The target is a winged helix-turn-helix transcriptional regulator from Actinomycetota, possibly a single domain of the full protein. Its site combines a partly hydrophobic helical surface with basic side chains on a neighbouring strand and loop.

Target sequence: MGDGPAPDDESDDVLDAVLVALANPHRRDIVYLVGLQPRAVSQLARHRGLSLPAIHKHISILVDAGLVVRHKRGRTTYLTLDRRPLAHLQEWVGQFHTYWGADRATYDNYARHLGIDDPDADQDAAEDAGAGTDTPPRRQP

The starting design is an 87-residue helical minibinder: SNNYPKYLTQEQFEKLKKKIDKLKTSKDAIEFAKKLRDGEYDIKDPNMYETVEGLIDYYQDEGMSEEEIVKQAKQFLKDMLKDKVEQ

Here is the predicted structure of the unmutated complex.
């Protein structure tokens, strides 16, 4: 985690780019597919419901957001997922980590009483283990 | 971002659109995209170069005629640059 001249600005720029990039179902699908395994651009060219220029445009947007990385090998370009920008989204979502409805305390009680102090580490890990992590609980389906 | 703006003004976009209209070959389109890569039009966008090159390569591999490739590349460049115009 670098200590640049404007680290908060850089972090907000990354979060903005990620949010914009993921505000499209086709781009979320591409991220999912590339996340399962590296893929050649040609393998994504037949993505249902999109023209070839649209696929290339979506990939370009994901590359600009830093979510997808190109690896050119001759005339073939492979795509891999870079998870580092997703950490910004994960951290942003995590600051709203009040297990809504399952825990005793509500954010209303904390916000009213403490004046917006961050949630403490005193969360019941057993009861909300899947809420703040990328590993969902087994009862997901 | 550091040295180059992320967005074009409408005026810059119109100037680039005129340059795109003059492109005659797929090589011309690639050279235009290289200038975008290198910052020659007040934006520096290596991603757009790689995107355009990749699209043209794909069309060539599929056997598309040069005339149609140029038509498609010009339209694609206009669409991509339009999305970089500040709102």
């Amino acid at each position: 985690m670098g200590d640049g001249p404007a680290p908060d600005d850089e972090s907000d720029d990354v979060l903005d780019a990620v949010l914009v990039a993921l505000a499209n179902p086709h781009r979320r699908d591409i991220v999912y597919l590339v996340g399962l395994q590296p893929r050649a651009v040609s393998q994504l060219a037949r993505h249902r419901g999109l023209s070839l220029p649209a696929i290339h445009k979506h990939i370009s947007i994901l590359v600009d957001a830093g979510l997808v990385v190109r690896h050119k090998r001759g005339r073939t370009t492979y795509l891999t997922l870079d998870r580092r920008p997703l950490a910004h989204l994960q951290e942003w979502v995590g600051q709203f980590h009040t297990y809504w409805g399952a825990d005793r305390a509500t954010y209303d009680n904390y916000a009213r009483h403490l004046g917006i102090d961050d949630p403490d580490a005193d969360q019941d890990a057993a009861e909300d283990a899947g809420a703040g992590t990328d590993t969902p609980p087994r009862r997901q389906p | 971002s550091n040295n180059y703006p992320k967005y074009l003004t409408q005026e810059q976009f119109e100037k680039l659109k005129k340059k795109i209209d003059k492109l005659k070959t797929s090589k011309d389109a690639i050279e235009f995209a290289k200038k975008l890569r290198d910052g020659e039009y007040d934006i520096k966008d290596p991603n757009m170069y790689e995107t355009v090159e990749g699209l043209i390569d794909y069309y060539q591999d599929e056997g598309m005629s040069e005339e149609e490739i140029v038509k498609q590349a010009k339209q694609f460049l206009k669409d991509m640059l339009k999305d970089k115009v500040e709102q």

In the starting model, the binder's third helix runs across the target's Leu52, His56 and Ser60 and presents acidic side chains to Arg70, Lys72 and Arg75. Its fourth helix reaches the target's Pro53, His56 and Lys57. All structures and effects here are computed, and none is measured by experiment. Each round mutates the parent sequence, meaning the best design so far, and is compared with it.

## Round 1: Lys6

The binder is modified with aspartate in place of Lys6, and its predicted affinity falls steeply. Lys6 sits in a loop and only grazes the target's Asp13, while the variant has no reliable modelled placement on the target. Charge reversal could set up repulsion with Asp13, but so marginal a contact hardly explains the size of the loss. We keep Lys6.

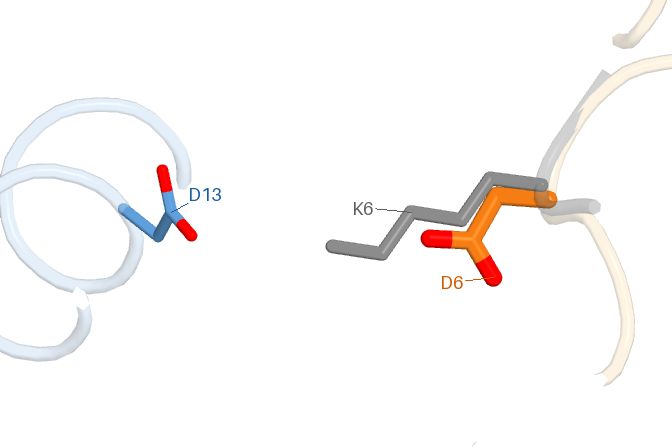
Aspartate replacing binder Lys6 near target Asp13, with the old side chain gray, the new one orange and target residues blue. The close-ups each come from a single predicted structure, whose polar contacts are dashed; the text goes by what most predictions agree on, which may be fewer bonds.

## Round 2: Ala33 and Tyr41

Carrying glycine in place of Ala33 and leucine in place of Tyr41, the binder is severely impaired in predicted binding. Neither Ala33, in the second helix, nor Tyr41, in a loop, holds a persistent target contact, yet the complex becomes uncertain. Glycine tends to destabilize helices, so the binder's own fold may suffer, although this pair cannot assign the blame. Both mutations are dropped.

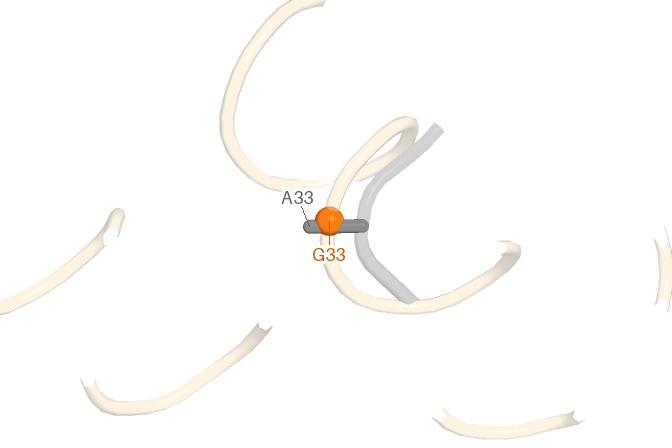
Glycine replacing binder Ala33, with no target residue near enough to draw.

## Round 3: Glu50 and Glu53

Consider lysine in place of Glu50 and aspartate in place of Glu53. Predicted affinity is greatly lowered. In the parent sequence these third-helix glutamates form salt bridges with the target's Arg70 and Lys72, respectively; the variant finds no convincing position. Aspartate preserves the charge, whereas lysine brings a positive charge up to Arg70, making Lys50 the likelier cause. The parent sequence stands.

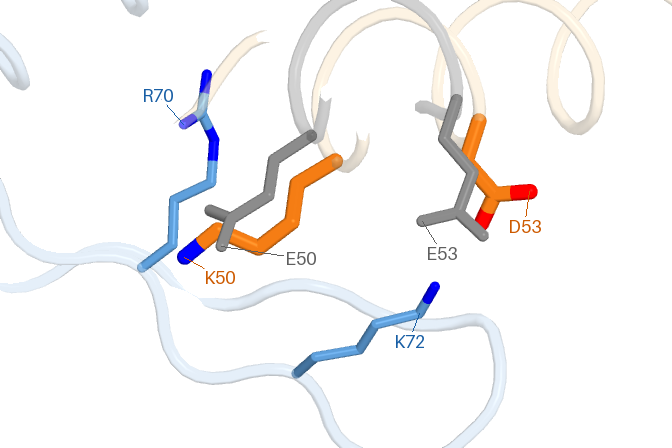
Lysine and aspartate replacing binder Glu50 and Glu53 beside target Arg70 and Lys72, overlaid on the earlier design's pose.

## Round 4: Asp45 and Gly54

With asparagine introduced in place of Asp45 and arginine in place of Gly54, computed affinity drops sharply. Binder Asp45, in a loop, lies near the like-charged Asp64 of the target, so neutralizing it looks harmless. Gly54, on the third helix, just brushes the target's His56. The variant cannot be placed with confidence, plausibly because a bulky cation fits poorly against this basic surface. Neither mutation is retained.

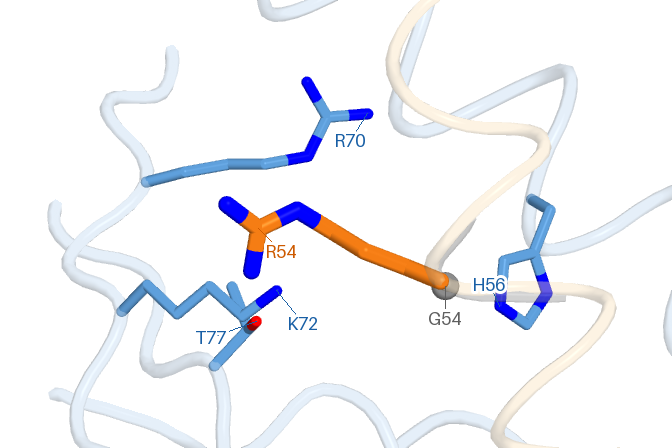
Arginine replacing binder Gly54 among target His56, Arg70, Lys72 and Thr77, overlaid on the earlier design's pose.

## Round 5: Tyr58

As a result of putting aspartate in place of Tyr58, predicted affinity increases greatly. The tyrosine, on the third helix, rests against the target's Leu52. Aspartate keeps that contact and adds a hydrogen bond to the target's His56, while binder Leu55 and Tyr59 now also reach the target's Pro53. My reading is that the smaller side chain lets the helix settle more snugly while giving the histidine a polar partner. This becomes the parent sequence.

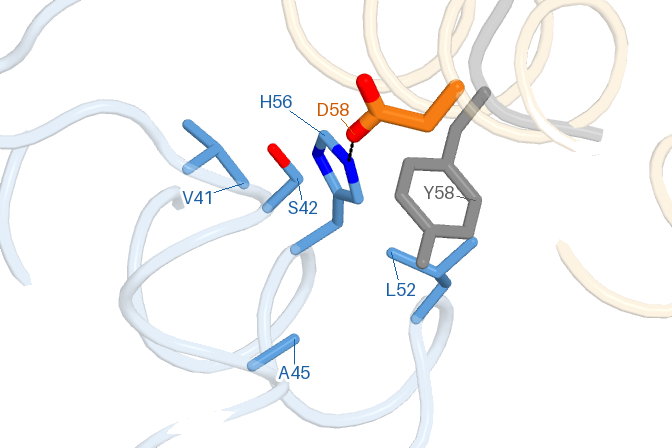
Aspartate replacing binder Tyr58, with target Val41, Ser42, Ala45, Leu52 and His56.

## Round 6: Phe76

With glycine in place of Phe76, predicted affinity falls. The phenylalanine projects from the fourth helix onto the target's Pro53 and His56, and glycine has no side chain to reach them. Binder Met80 also loses its contact with the target's Lys57, suggesting that the ring helps seat this whole stretch of helix. Phe76 stays.

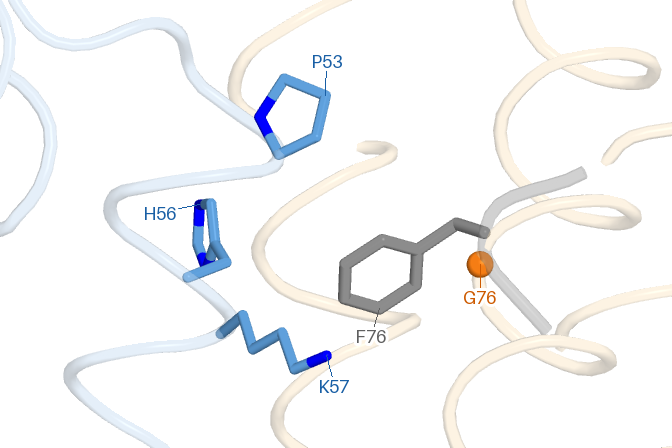
Glycine replacing binder Phe76, opposite target Pro53, His56 and Lys57.

## Round 7: Asn2 and Asn47

The binder receives histidine in place of Asn2 and glutamine in place of Asn47, and its expected affinity declines. Loop position 2 makes no lasting target contact in either form. Asn47, on the third helix, hydrogen-bonds to the target's Ser60 backbone and to Asp64 and Arg70. Glutamine still touches Val63 and Asp64, but keeps only the hydrogen bond to Arg70. Its extra methylene probably carries the amide out of register. We discard the pair.

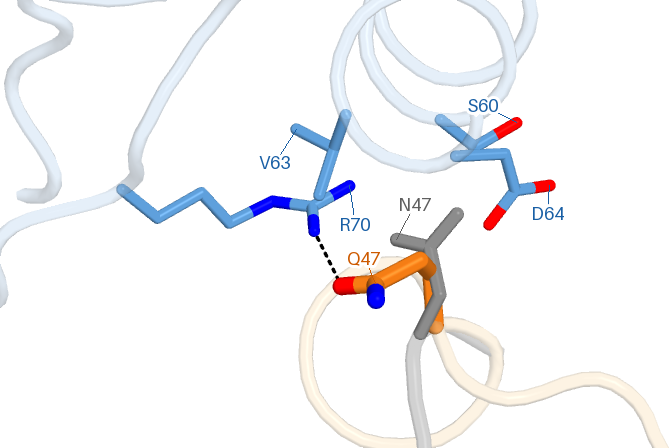
Glutamine replacing binder Asn47, with target Ser60, Val63, Asp64 and Arg70.

## Round 8: Arg37 and Gln60

Carrying lysine in place of Arg37 and leucine in place of Gln60, the binder is improved in predicted binding. Position 37, in the second helix, has no stable target contact with either residue. On the third helix, leucine gives up Gln60's hydrogen bond to the target's Arg75, and a backbone hydrogen bond between binder Asp57 and Arg75 also disappears. The contacts therefore do not explain the gain. Both mutations enter the parent sequence.

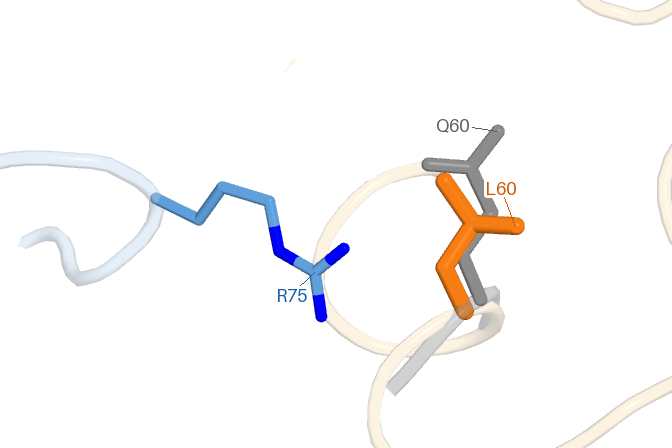
Leucine replacing binder Gln60 near target Arg75.

## Round 9: Glu50 and Leu55

Consider alanine in place of Glu50 and glutamate in place of Leu55. Modelled affinity is much lower than that of the parent sequence. Alanine still touches the target's Arg70 but cannot form the salt bridge. Leu55, midway along the third helix, spans the target's Leu52, Pro53 and His56, whereas glutamate retains only His56. A carboxylate is a poor match for that nonpolar patch, and a salt bridge gained between binder Glu53 and target Lys72 evidently does not compensate. Neither mutation survives.

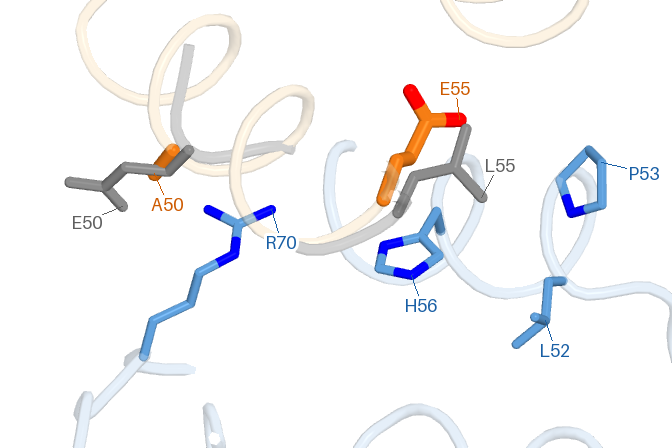
Glutamate replacing binder Leu55 and alanine replacing Glu50, with target Leu52, Pro53, His56 and Arg70.

## Round 10: Ser26 and Tyr41

With threonine introduced in place of Ser26 and leucine in place of Tyr41, predicted affinity holds about steady. Neither the second-helix position nor the loop position engages the target consistently, before or after. Since Leu41 is tolerated here, Gly33 becomes the stronger suspect in round 2, although the background differs. The parent sequence is unchanged.

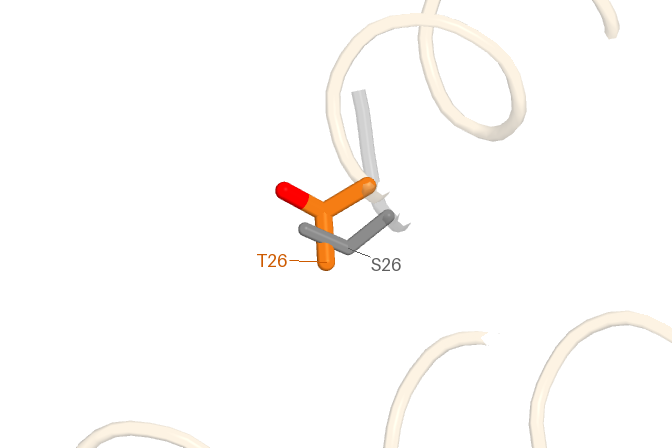
Threonine replacing binder Ser26, with no target residue within drawing distance.

## Round 11: Glu62

On putting arginine in place of Glu62, computed affinity essentially holds. Both side chains lean from the third helix against the target's Leu52. That contact presumably uses the aliphatic stem they share, leaving the terminal charge with little influence. With nothing gained, Glu62 remains.

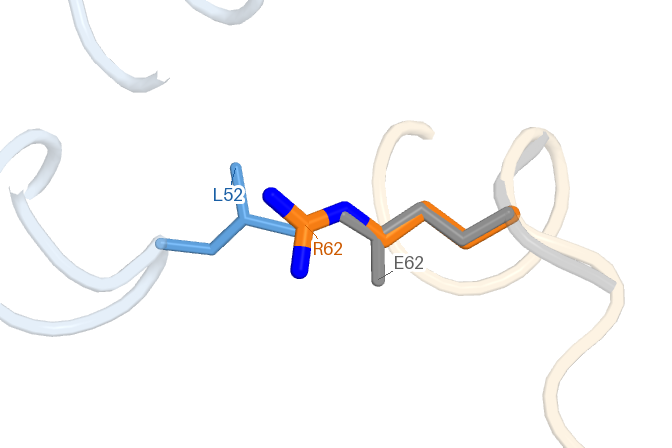
Arginine replacing binder Glu62 beside target Leu52.

## Round 12: Glu53 and Asp58

With methionine in place of Glu53 and proline in place of Asp58, predicted affinity falls a long way. Binder Glu53 by now makes only glancing contact with the target's Lys72, but Asp58 touches Leu52 and hydrogen-bonds to His56. The variant has no dependable docked arrangement. Proline cannot supply that side-chain hydrogen bond and tends to kink a helix, so I suspect it more than the methionine. Both are set aside.

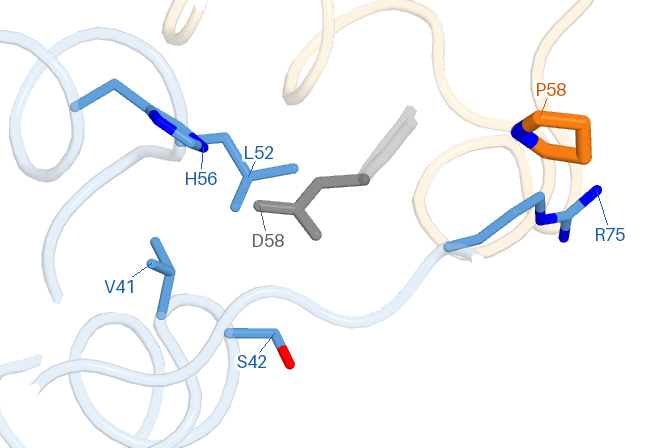
Proline replacing binder Asp58, overlaid on the earlier design's pose, with target Val41, Ser42, Leu52, His56 and Arg75.

## Round 13: Glu50 and Glu53

The binder is given aspartate in place of both Glu50 and Glu53, and its predicted affinity is roughly unchanged. Asp50 still touches the target's Arg70 but loses the salt bridge, while Asp53 forms one with Lys72. The two effects may cancel, or neither bridge may matter much alone. This tolerance of Asp53 also points to Lys50 as the problem in round 3. We keep the glutamates.

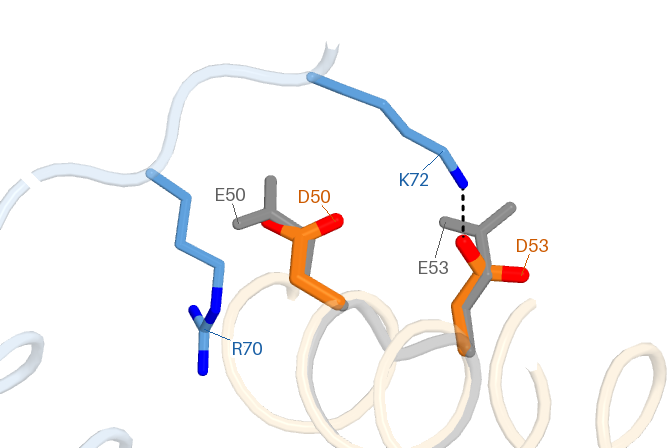
Aspartates replacing binder Glu50 and Glu53, facing target Arg70 and Lys72.

## Round 14: Asp45 and Met48

Carrying methionine in place of Asp45 and glutamine in place of Met48, the binder is impaired in predicted binding. Neither position now contacts the target steadily, with old or new residues. Nearby, however, binder Asn47 loses its hydrogen bond to the target's Arg70, and Glu50 loses its salt bridge to the same arginine. The mutations may shift the start of the third helix and so act indirectly. They are not carried forward.

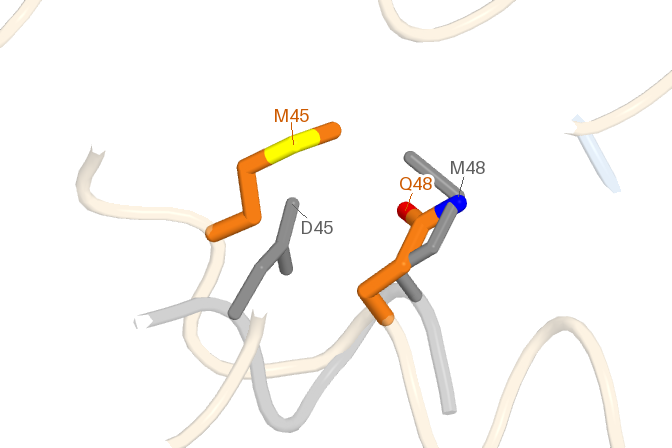
Methionine and glutamine replacing binder Asp45 and Met48, with no target residue close enough to show.

## Round 15: Glu50 and Leu55

Consider aspartate in place of Glu50 and threonine in place of Leu55. Expected affinity is lowered. Asp50 again touches the target's Arg70 without a salt bridge. Threonine keeps the target's Pro53 and His56 but no longer reaches Leu52, and binder Gly54 gains a backbone hydrogen bond to His56. Given that Asp50 is tolerated in round 13, albeit alongside Asp53, the shorter, more polar residue at 55 is the likelier cost. The parent sequence stays.

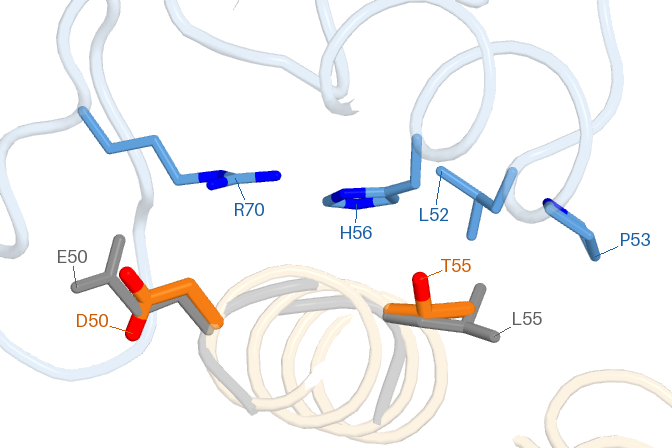
Threonine replacing binder Leu55 and aspartate replacing Glu50, with target Leu52, Pro53, His56 and Arg70.

## Round 16: Leu55 and Asp83

With isoleucine introduced in place of Leu55 and asparagine in place of Asp83, predicted affinity falls heavily. Isoleucine keeps the target's His56 but loses Leu52 and Pro53, suggesting that branching matters as well as hydrophobicity. On the fourth helix, neutral Asn83 gives up the salt bridge to the target's Lys57. Binder Phe76 moves from Pro53 toward the target's Ser60, and Glu53 gains a bridge to Lys72. Either mutation could contribute to the loss, and neither is kept.

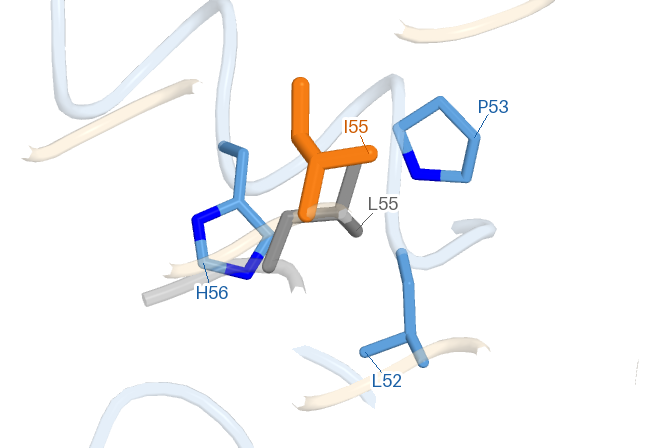
Isoleucine replacing binder Leu55, with target Leu52, Pro53 and His56.

## Round 17: Leu60

After putting glutamine in place of Leu60, predicted affinity stays about where it was. This reversion restores the glutamine's hydrogen bond to the target's Arg75, along with the backbone hydrogen bond involving binder Asp57, so those bonds appear to be worth little. It also hints that Lys37 contributes more than Leu60 to the gain in round 8, though no contact shows how. Leu60 is retained.

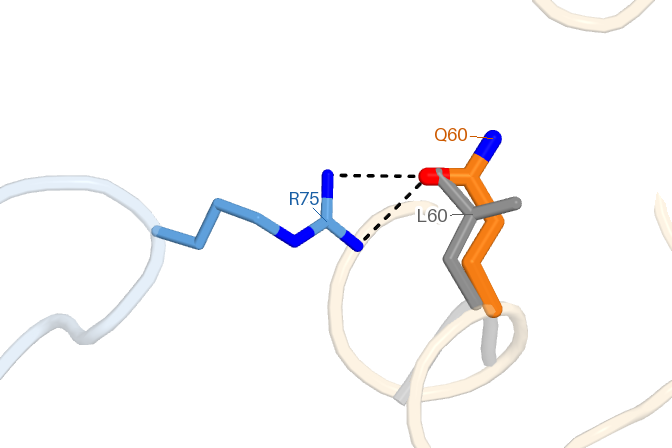
Glutamine replacing binder Leu60 near target Arg75.

## What the target wants

The best design is that of round 8, with Lys37, Asp58 and Leu60. Its interface is confidently modelled, and it is predicted to bind far better than the starting design.

Final sequence: SNNYPKYLTQEQFEKLKKKIDKLKTSKDAIEFAKKLKDGEYDIKDPNMYETVEGLIDDYLDEGMSEEEIVKQAKQFLKDMLKDKVEQ

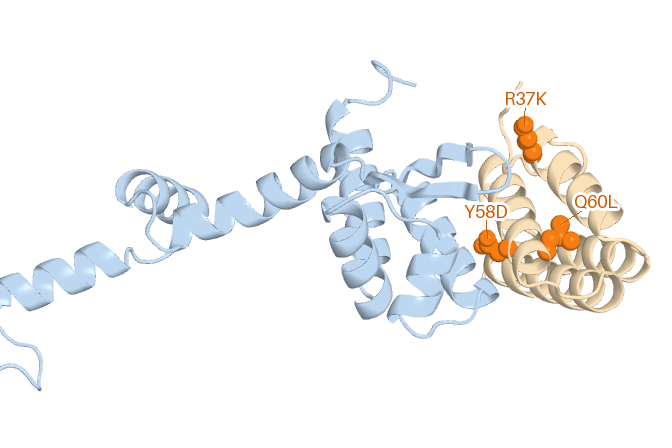
The whole final complex, with the target pale blue, the binder pale orange and side chains that differ from the start as orange spheres.

The predictions favor a binder whose third helix covers the target's Leu52, Pro53 and His56. They prefer leucine at binder position 55, since every variant replacing it loses Leu52 and fares worse, though each carries a second mutation. Binder Tyr59 and Phe76 add aromatic packing there. The clearest single gain comes from aspartate at 58, small and able to hydrogen-bond to His56.

Around that centre, the models favor the short amide of binder Asn47 against the target's Ser60, Asp64 and Arg70, with binder Thr51 also bonding to Arg70. Acids meet the basic rim: binder Glu50 pairs with Arg70, Asp57 with Lys72, Asp61 with Arg75 and Asp83 with Lys57, although none is tested alone. Binder positions 60 and 62 look permissive.

The predictions argue against losing the ring at binder position 76 or reversing the charge of Lys6. More tentatively, they disfavor positive charge at 50, a bulky cation at 54, glycine or proline substitutions within helices, and disturbing the residues that flank Asn47.